Interviewer: The target is a response regulatory domain-containing protein from unclassified Nitrospirota.

Target sequence: MKILIVEDDKDTLTLVHHFLQETDFKVVTCRRGDEALDMVIKEQPDLAIIDGLLPGIHGFELSKIIKEDKSLKKNPKVLIMSSVYKGLKYKSEAITKYKADDYIIKPINKSELLKKVNKLLK

Starting minibinder: MSRRARILAEAARLERQLIELIKESAGKPAVNAELRHHLRKSRKTRPSEVAAEMTRGFIADMREALQ

The predicted pose of the binder on its target:
């Protein structure tokens, strides 16, 4: 199982990577939204953990682009990281409109992250 | 007005709202920090309808937190 983390903030990227180190998952990283699709094609991850705000392309837009890309043999699961969400409507829109599989709110809690990652990858 | 022009105008309008909220949040450091973080990142993100929609939601959440 391979996980791609897309996050431009070095501290958040390091933290999330560290939380996943106790797992057997292979982890690759990307710091820009406008480079992430190429990384998905190259690395073919099973899960992409995507920050909502990225240089280049917004993370929700990126989720939809990845899910709609026809060149992939299978599309990765997508977990969105966000600083704040606006009620159930925006969380539901992330899943239905932008095709994300789940949503986690910053600051990232290790236990919650691992629970969601294992659920998405089983 | 073209769709692109509307997207750029909305992005500019939302940025002005973020700056205004940053000023209003001086008494609430956690909200101020989140607003500044969002503004910094949004300036690097290409304007789009998706980005505008998410920033509008973020602004609504921050206005509620300031009440």

Designer: All structures and binding outcomes here are computed by a model rather than measured.

Interviewer: What does K44L do?

Designer: The binder's Lys44, in helix 2, rests on target Pro55 and makes a backbone hydrogen bond with target Gly56. With leucine, predicted affinity is higher, and this becomes the working design. Both contacts persist, and binder Arg46 now touches target Ile57. Leucine probably suits the nonpolar proline ring better than a flexible, charged chain.

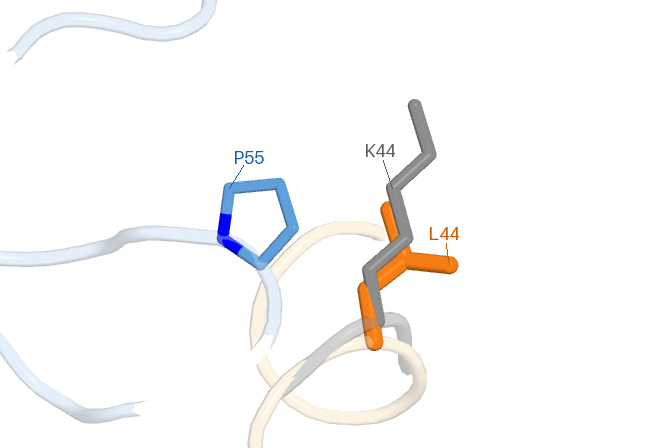
K44L beside target Pro55, with the old side chain gray, the new one orange and target residues blue. In every panel, a dashed line is a polar contact in that particular model; the description keeps to bonds found in a majority of the models.

Interviewer: And L44A, at the same position?

Designer: Leu44 has those same contacts with target Pro55 and Gly56. Alanine gives a poorer predicted binder, so leucine stays. It still reaches both residues, but binder Arg46 loses target Ile57. A lone methyl group likely covers too little of the proline.

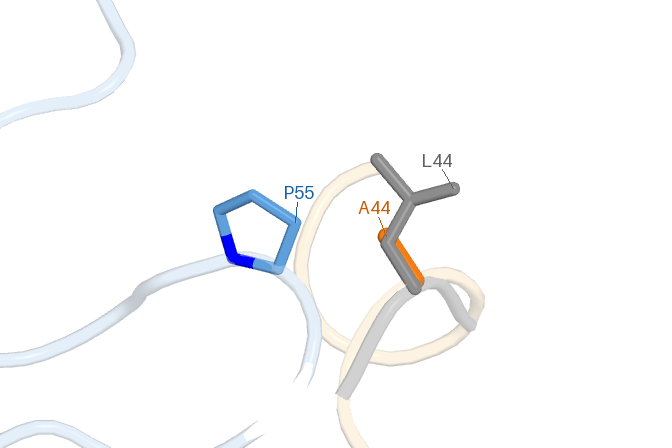
L44A with target Pro55.

Interviewer: What about T45G together with M54L?

Designer: Binder Thr45, in the loop, hydrogen-bonds to the target's Leu54 backbone and touches its Ile57 and His58. Binder Met54, in helix 3, lies against target His58 and Phe60. The modelled interface deteriorates. Glycine only grazes the target, while leucine keeps Phe60 but trades His58 for target Leu53 and Val84. Either the missing hydroxyl or the altered packing could be responsible.

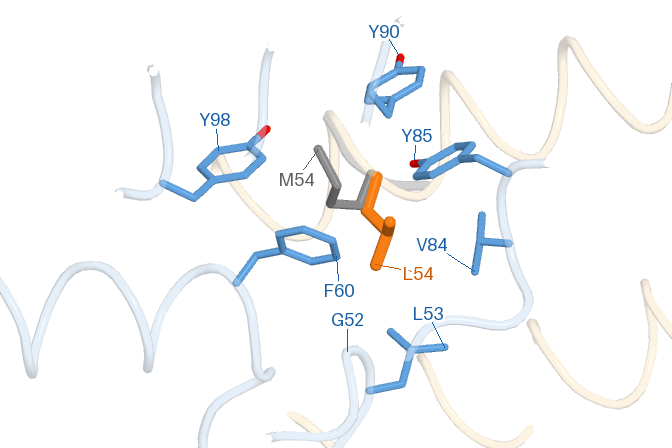
M54L among target residues including Leu53, Phe60 and Val84.

Interviewer: How does S48Y with M54N fare?

Designer: The binder's loop residue Ser48 hydrogen-bonds to target Glu61, and its Met54 contacts target His58 and Phe60. This variant is far less likely to bind, by the model, which cannot place it reliably. Tyrosine may crowd the loop, or asparagine may be too polar for the aromatic patch.

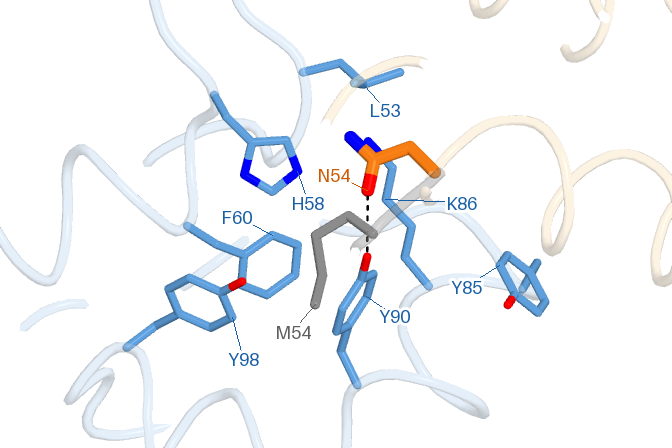
M54N with target residues including His58, Phe60 and Tyr90.

Interviewer: Take H38Y and G57L.

Designer: Binder His38, in helix 2, leans on target Leu53, and binder Gly57, in helix 3, just brushes target Tyr90. The pair is predicted to be advantageous and joins the working design. Tyr38 keeps Leu53, while Leu57 and binder Met54 now both pack against Tyr90. Binder Glu53 also meets target Lys97. Added hydrophobic burial is a plausible reason, though neither mutation can be credited alone.

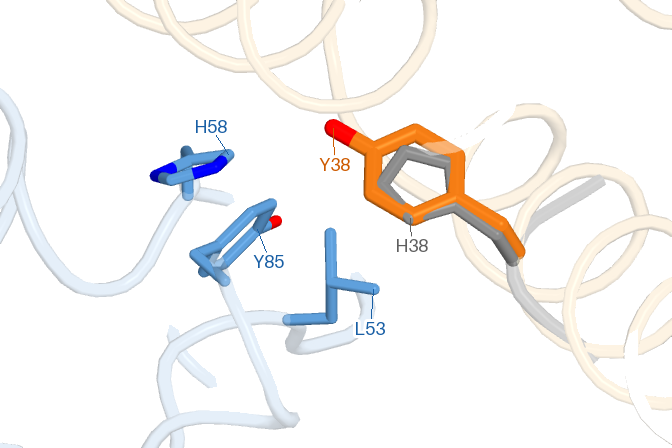
H38Y near target Leu53, His58 and Tyr85.

Interviewer: What happens with H37F?

Designer: His37, in the binder's helix 2, has no lasting contact with the target. Predicted affinity is much higher with phenylalanine, which is carried forward. Phe37 and binder Tyr38 both settle on target Val84. Binder Met54 gains target Tyr85 and binder Asp61 forms a salt bridge with target Lys89, although binder Lys41 loses its bridge to target Asp51. Covering the valine with a nonpolar ring probably helps seat both helices.

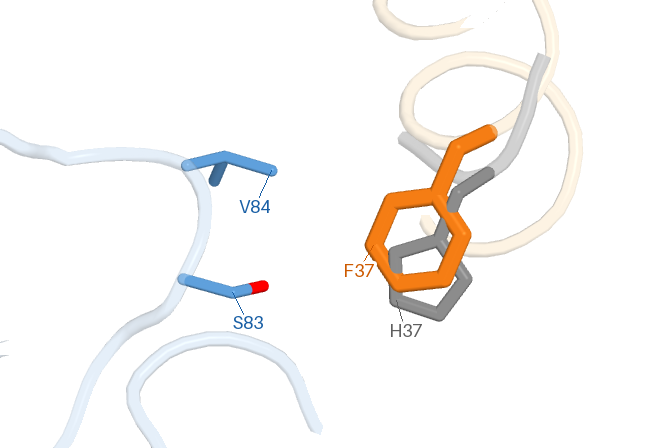
H37F beside target Ser83 and Val84.

Interviewer: And Y38E?

Designer: Binder Tyr38 now spans target Leu53, Val84 and Tyr85, hydrogen-bonding to the last. Glutamate is predicted to be severely damaging, and no dependable binding arrangement emerges. It would replace a broad ring with a charge on a largely hydrophobic surface, which is likely costly.

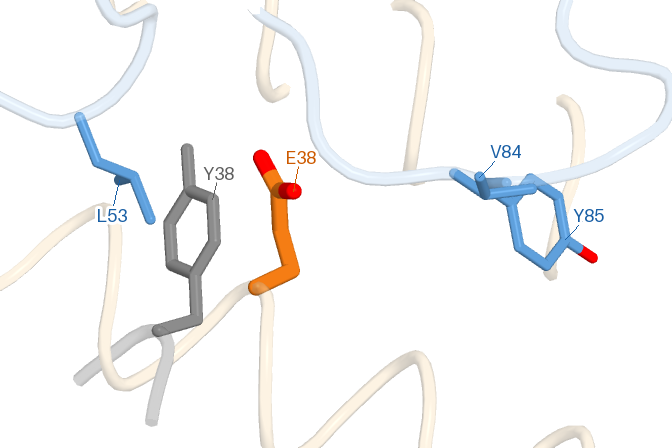
Y38E with target Leu53, Val84 and Tyr85.

Interviewer: Where does E53L lead?

Designer: In the working design, Glu53 of helix 3 only skims target Lys97 and Tyr98. The leucine variant is a much poorer predicted binder, with no trustworthy placement. Such faint contacts don't explain that, though attraction to the lysine may matter.

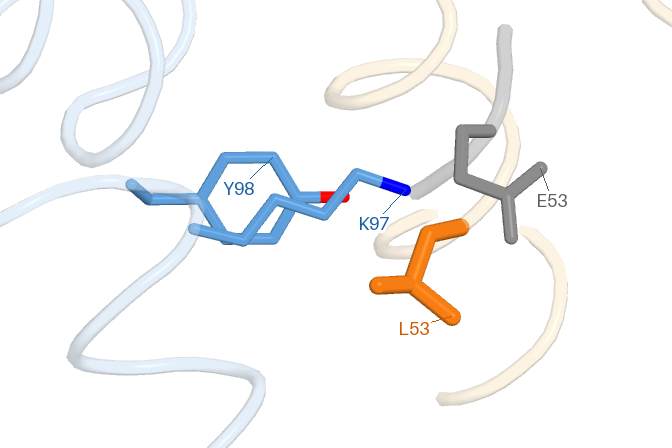
E53L near target Lys97 and Tyr98.

Interviewer: What of R46P combined with D61E?

Designer: The binder's loop residue Arg46 makes a backbone hydrogen bond with target Gly56, touches Gly56 and Ile57, and bridges to target Glu61. The binder's Asp61, in helix 3, pairs with target Lys89 and both hydrogen-bonds to and rests on target Tyr90. The modelled interface deteriorates sharply. Proline, which has no backbone NH, retains only a touch on Gly56, and the new glutamate keeps Tyr90 but misses Lys89. Losing two salt bridges and a backbone bond probably outweighs binder Thr45 gaining target Ile57.

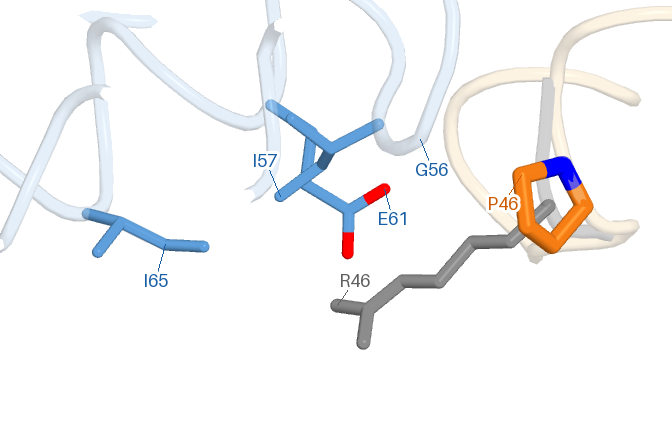
R46P with target Gly56, Ile57, Glu61 and Ile65.

Interviewer: How about T45N?

Designer: Binder Thr45 bonds to the target's Leu54 backbone and sits against its His58. Predicted affinity is lower. Asparagine preserves the hydrogen bond but loses His58, and binder Arg46 stops packing against target Gly56. Threonine's branched shape seems to count as well as its hydroxyl.

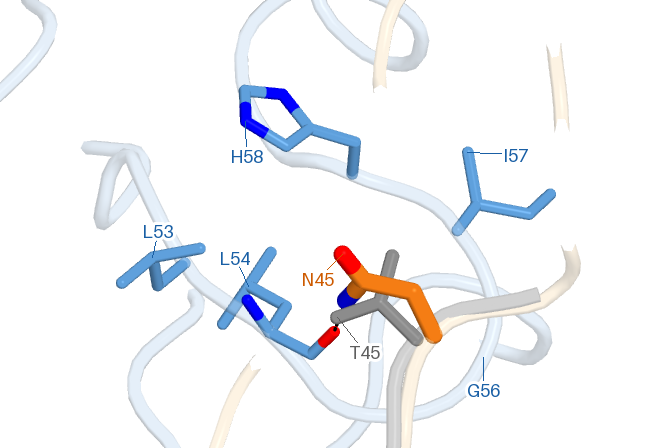
T45N near target Leu54, Gly56 and His58.

Interviewer: Consider Y38F with L57R.

Designer: Binder Tyr38 covers target Leu53, Val84 and Tyr85, with a hydrogen bond to Tyr85. Binder Leu57 contacts target Tyr90 and Glu93, and its backbone bonds to Tyr90. By the model, this variant is less likely to bind. Phenylalanine keeps the packing but loses the hydrogen bond. Arginine retains both Tyr90 contacts and adds a salt bridge to Glu93, which apparently cannot offset losing the hydroxyl, the leucine, or both.

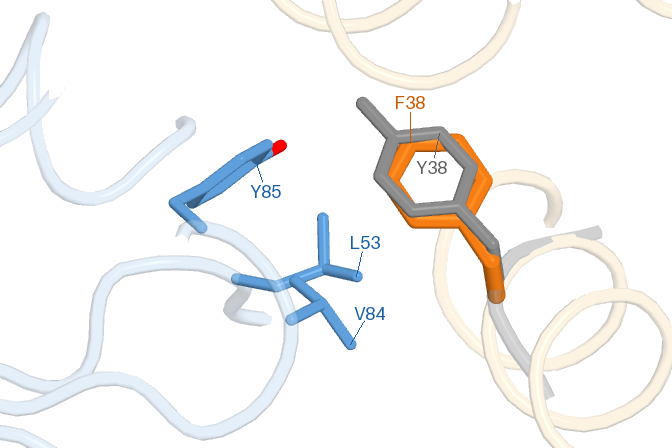
Y38F against target Leu53, Val84 and Tyr85.

Interviewer: What does E53V give?

Designer: Binder Glu53 is still at the fringe of target Lys97 and Tyr98. Predicted affinity is far lower, and the complex is too uncertain to read. As with leucine, the contacts offer little explanation, but both mutations remove a negative charge near the lysine.

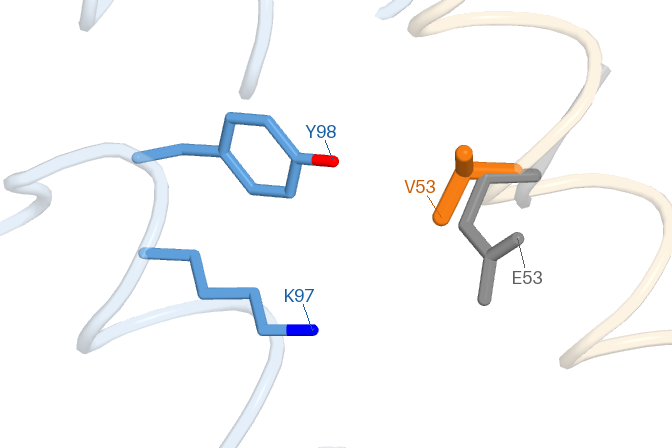
E53V near target Lys97 and Tyr98.

Interviewer: And V50L alongside M54Y?

Designer: In helix 3, Val50 nestles against target Phe60, Glu61 and Tyr98, and Met54 against target His58, Phe60, Tyr85 and Tyr90. The pair is predicted to be highly damaging. Leu50 adds His58, while Tyr54 leaves Phe60 and Tyr85, reaching target Leu53, Val84 and the Ser83 backbone. The binder shifts, gaining salt bridges to target Glu7 and Asp9, but its Phe37 and Tyr38 lose target Val84. The extra bulk probably displaces that hydrophobic contact.

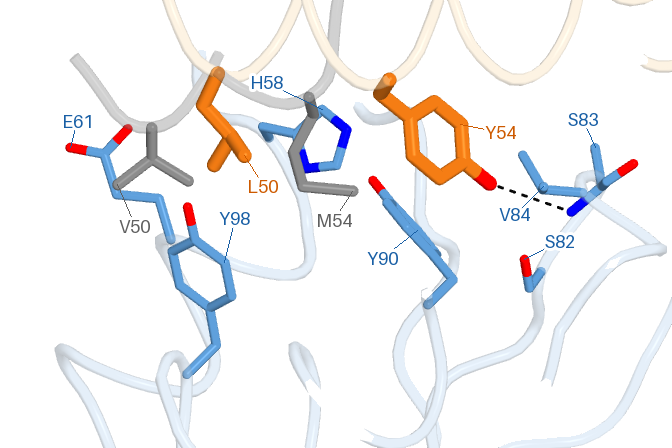
M54Y and V50L among target residues including His58, Ser83, Val84 and Tyr98.

Interviewer: What about V50I alone?

Designer: Binder Val50 fits among target Phe60, Glu61 and Tyr98. Isoleucine makes a far poorer predicted binder, for which the model settles on no convincing pose. It adds just one carbon, suggesting there is very little spare room.

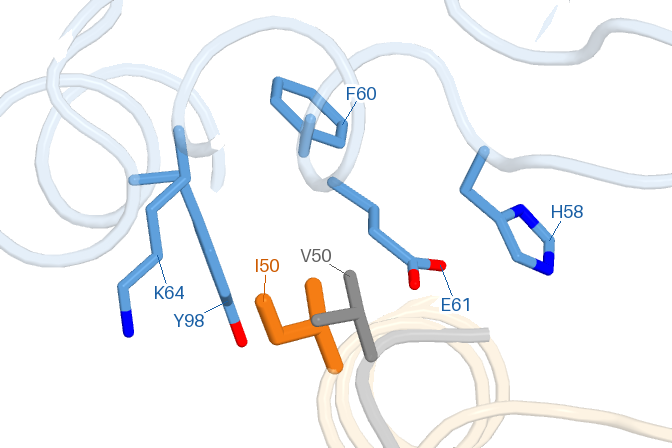
V50I with target residues including Phe60, Glu61 and Tyr98.

Interviewer: How does L57M turn out?

Designer: Binder Leu57 touches target Tyr90 and Glu93, with its backbone bonded to Tyr90. The modelled interface deteriorates greatly. Methionine keeps only the Tyr90 packing. Binder Met54 swaps Tyr90 for target Ala94 and Tyr98, and binder Asp61 loses its bonds to target Lys89 and Tyr90. Leucine's shape may hold the tyrosine where several partners can reach it.

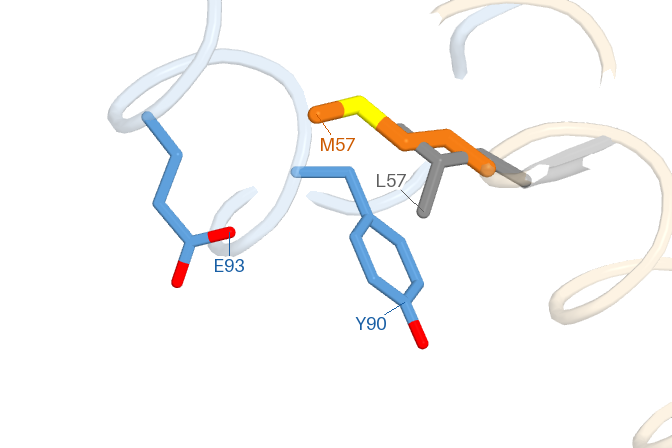
L57M beside target Tyr90 and Glu93.

Interviewer: And R46E?

Designer: Binder Arg46 lies along target Gly56 and Ile57 and pairs with target Glu61. With the charge reversed, predicted affinity is much lower. Only the backbone bond to Gly56 survives there, and despite new polar contacts elsewhere, binder Phe37 loses target Val84 and binder Asp61 loses target Lys89. Repulsion from Glu61 likely unsettles the wider interface.

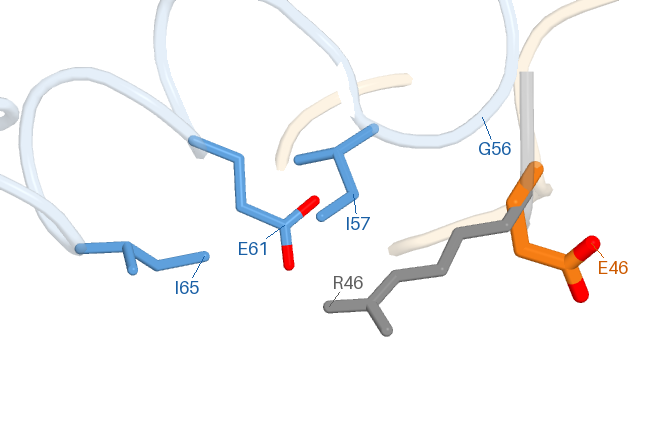
R46E with target Gly56, Ile57, Glu61 and Ile65.

Interviewer: What comes of E34L with T45R?

Designer: Glu34, in the binder's helix 2, hardly reaches target Val84, while its Thr45 engages the target's Leu54 backbone and His58. The model finds this variant much less likely to bind and gives no credible complex. Arginine may be too large for the threonine's site, but the leucine could also contribute.

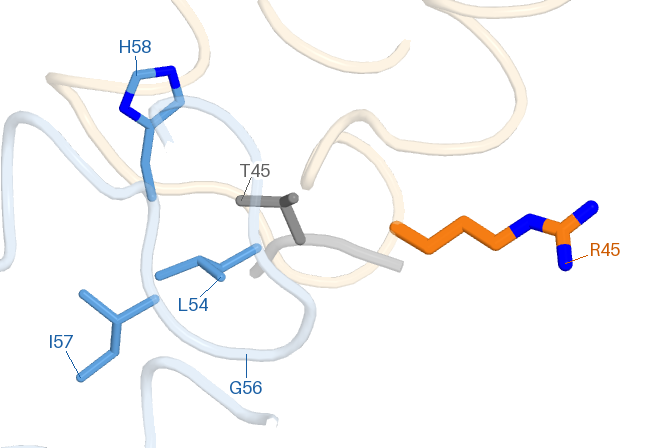
T45R, laid onto the working design's pose, near target Leu54, Gly56, Ile57 and His58.

Interviewer: What does D61N do?

Designer: Binder Asp61 has a salt bridge with target Lys89, plus packing and a hydrogen bond with target Tyr90. Asparagine is predicted to be very damaging. It bonds to the target's Lys86 backbone instead, and binder Leu57 loses its backbone bond to Tyr90. As the two side chains are similar in size, the charge probably matters, and the earlier glutamate's failure to reach Lys89 hints that length does too.

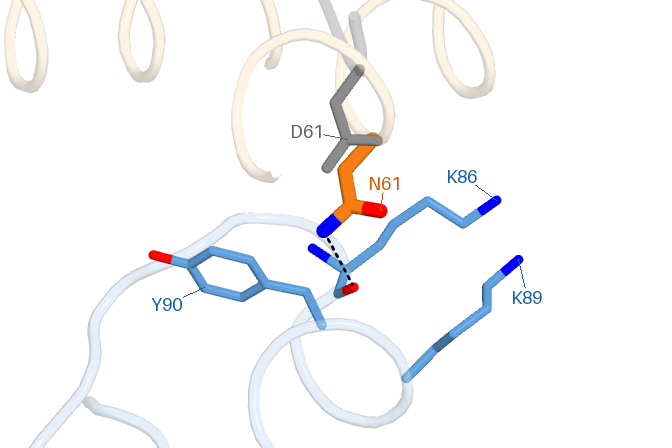
D61N near target Lys86, Lys89 and Tyr90.

Interviewer: Which design comes out best overall?

Designer: The one carrying H37F, Y38 from H38Y, K44L and G57L. It is a far better predicted binder than the start, and its interface is modelled with confidence.

Final sequence: MSRRARILAEAARLERQLIELIKESAGKPAVNAELRFYLRKSRLTRPSEVAAEMTRLFIADMREALQ

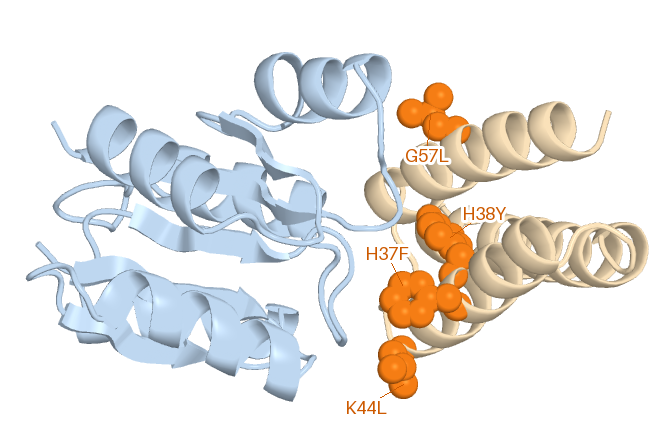
The final complex, with the target pale blue, the binder pale orange and side chains that differ from the start as orange spheres.

Interviewer: So what does this target want from a binder?

Designer: The predictions favor hydrophobic coverage held in place by polar contacts. On the binder's helix 2, that means phenylalanine at 37 and tyrosine at 38 over the target's Leu53, Val84 and Tyr85 patch, and leucine at 44 on its Pro55. The binder's loop does best with threonine at 45, against the target's Leu54 backbone and His58, and arginine at 46, facing its Glu61.

On helix 3, the model prefers a compact valine at 50, methionine at 54 among the target's aromatic rings, leucine at 57 on its Tyr90, and aspartate at 61 for its Lys89. Glutamate at 53 is favored for less clear reasons, and the case for methionine at 54 rests on paired mutations.

The predictions argue against negative charge at binder positions 38 or 46, extra bulk at 50, hydrophobic replacements at 53, and assuming that a similar side chain will do at 45, 57 or 61.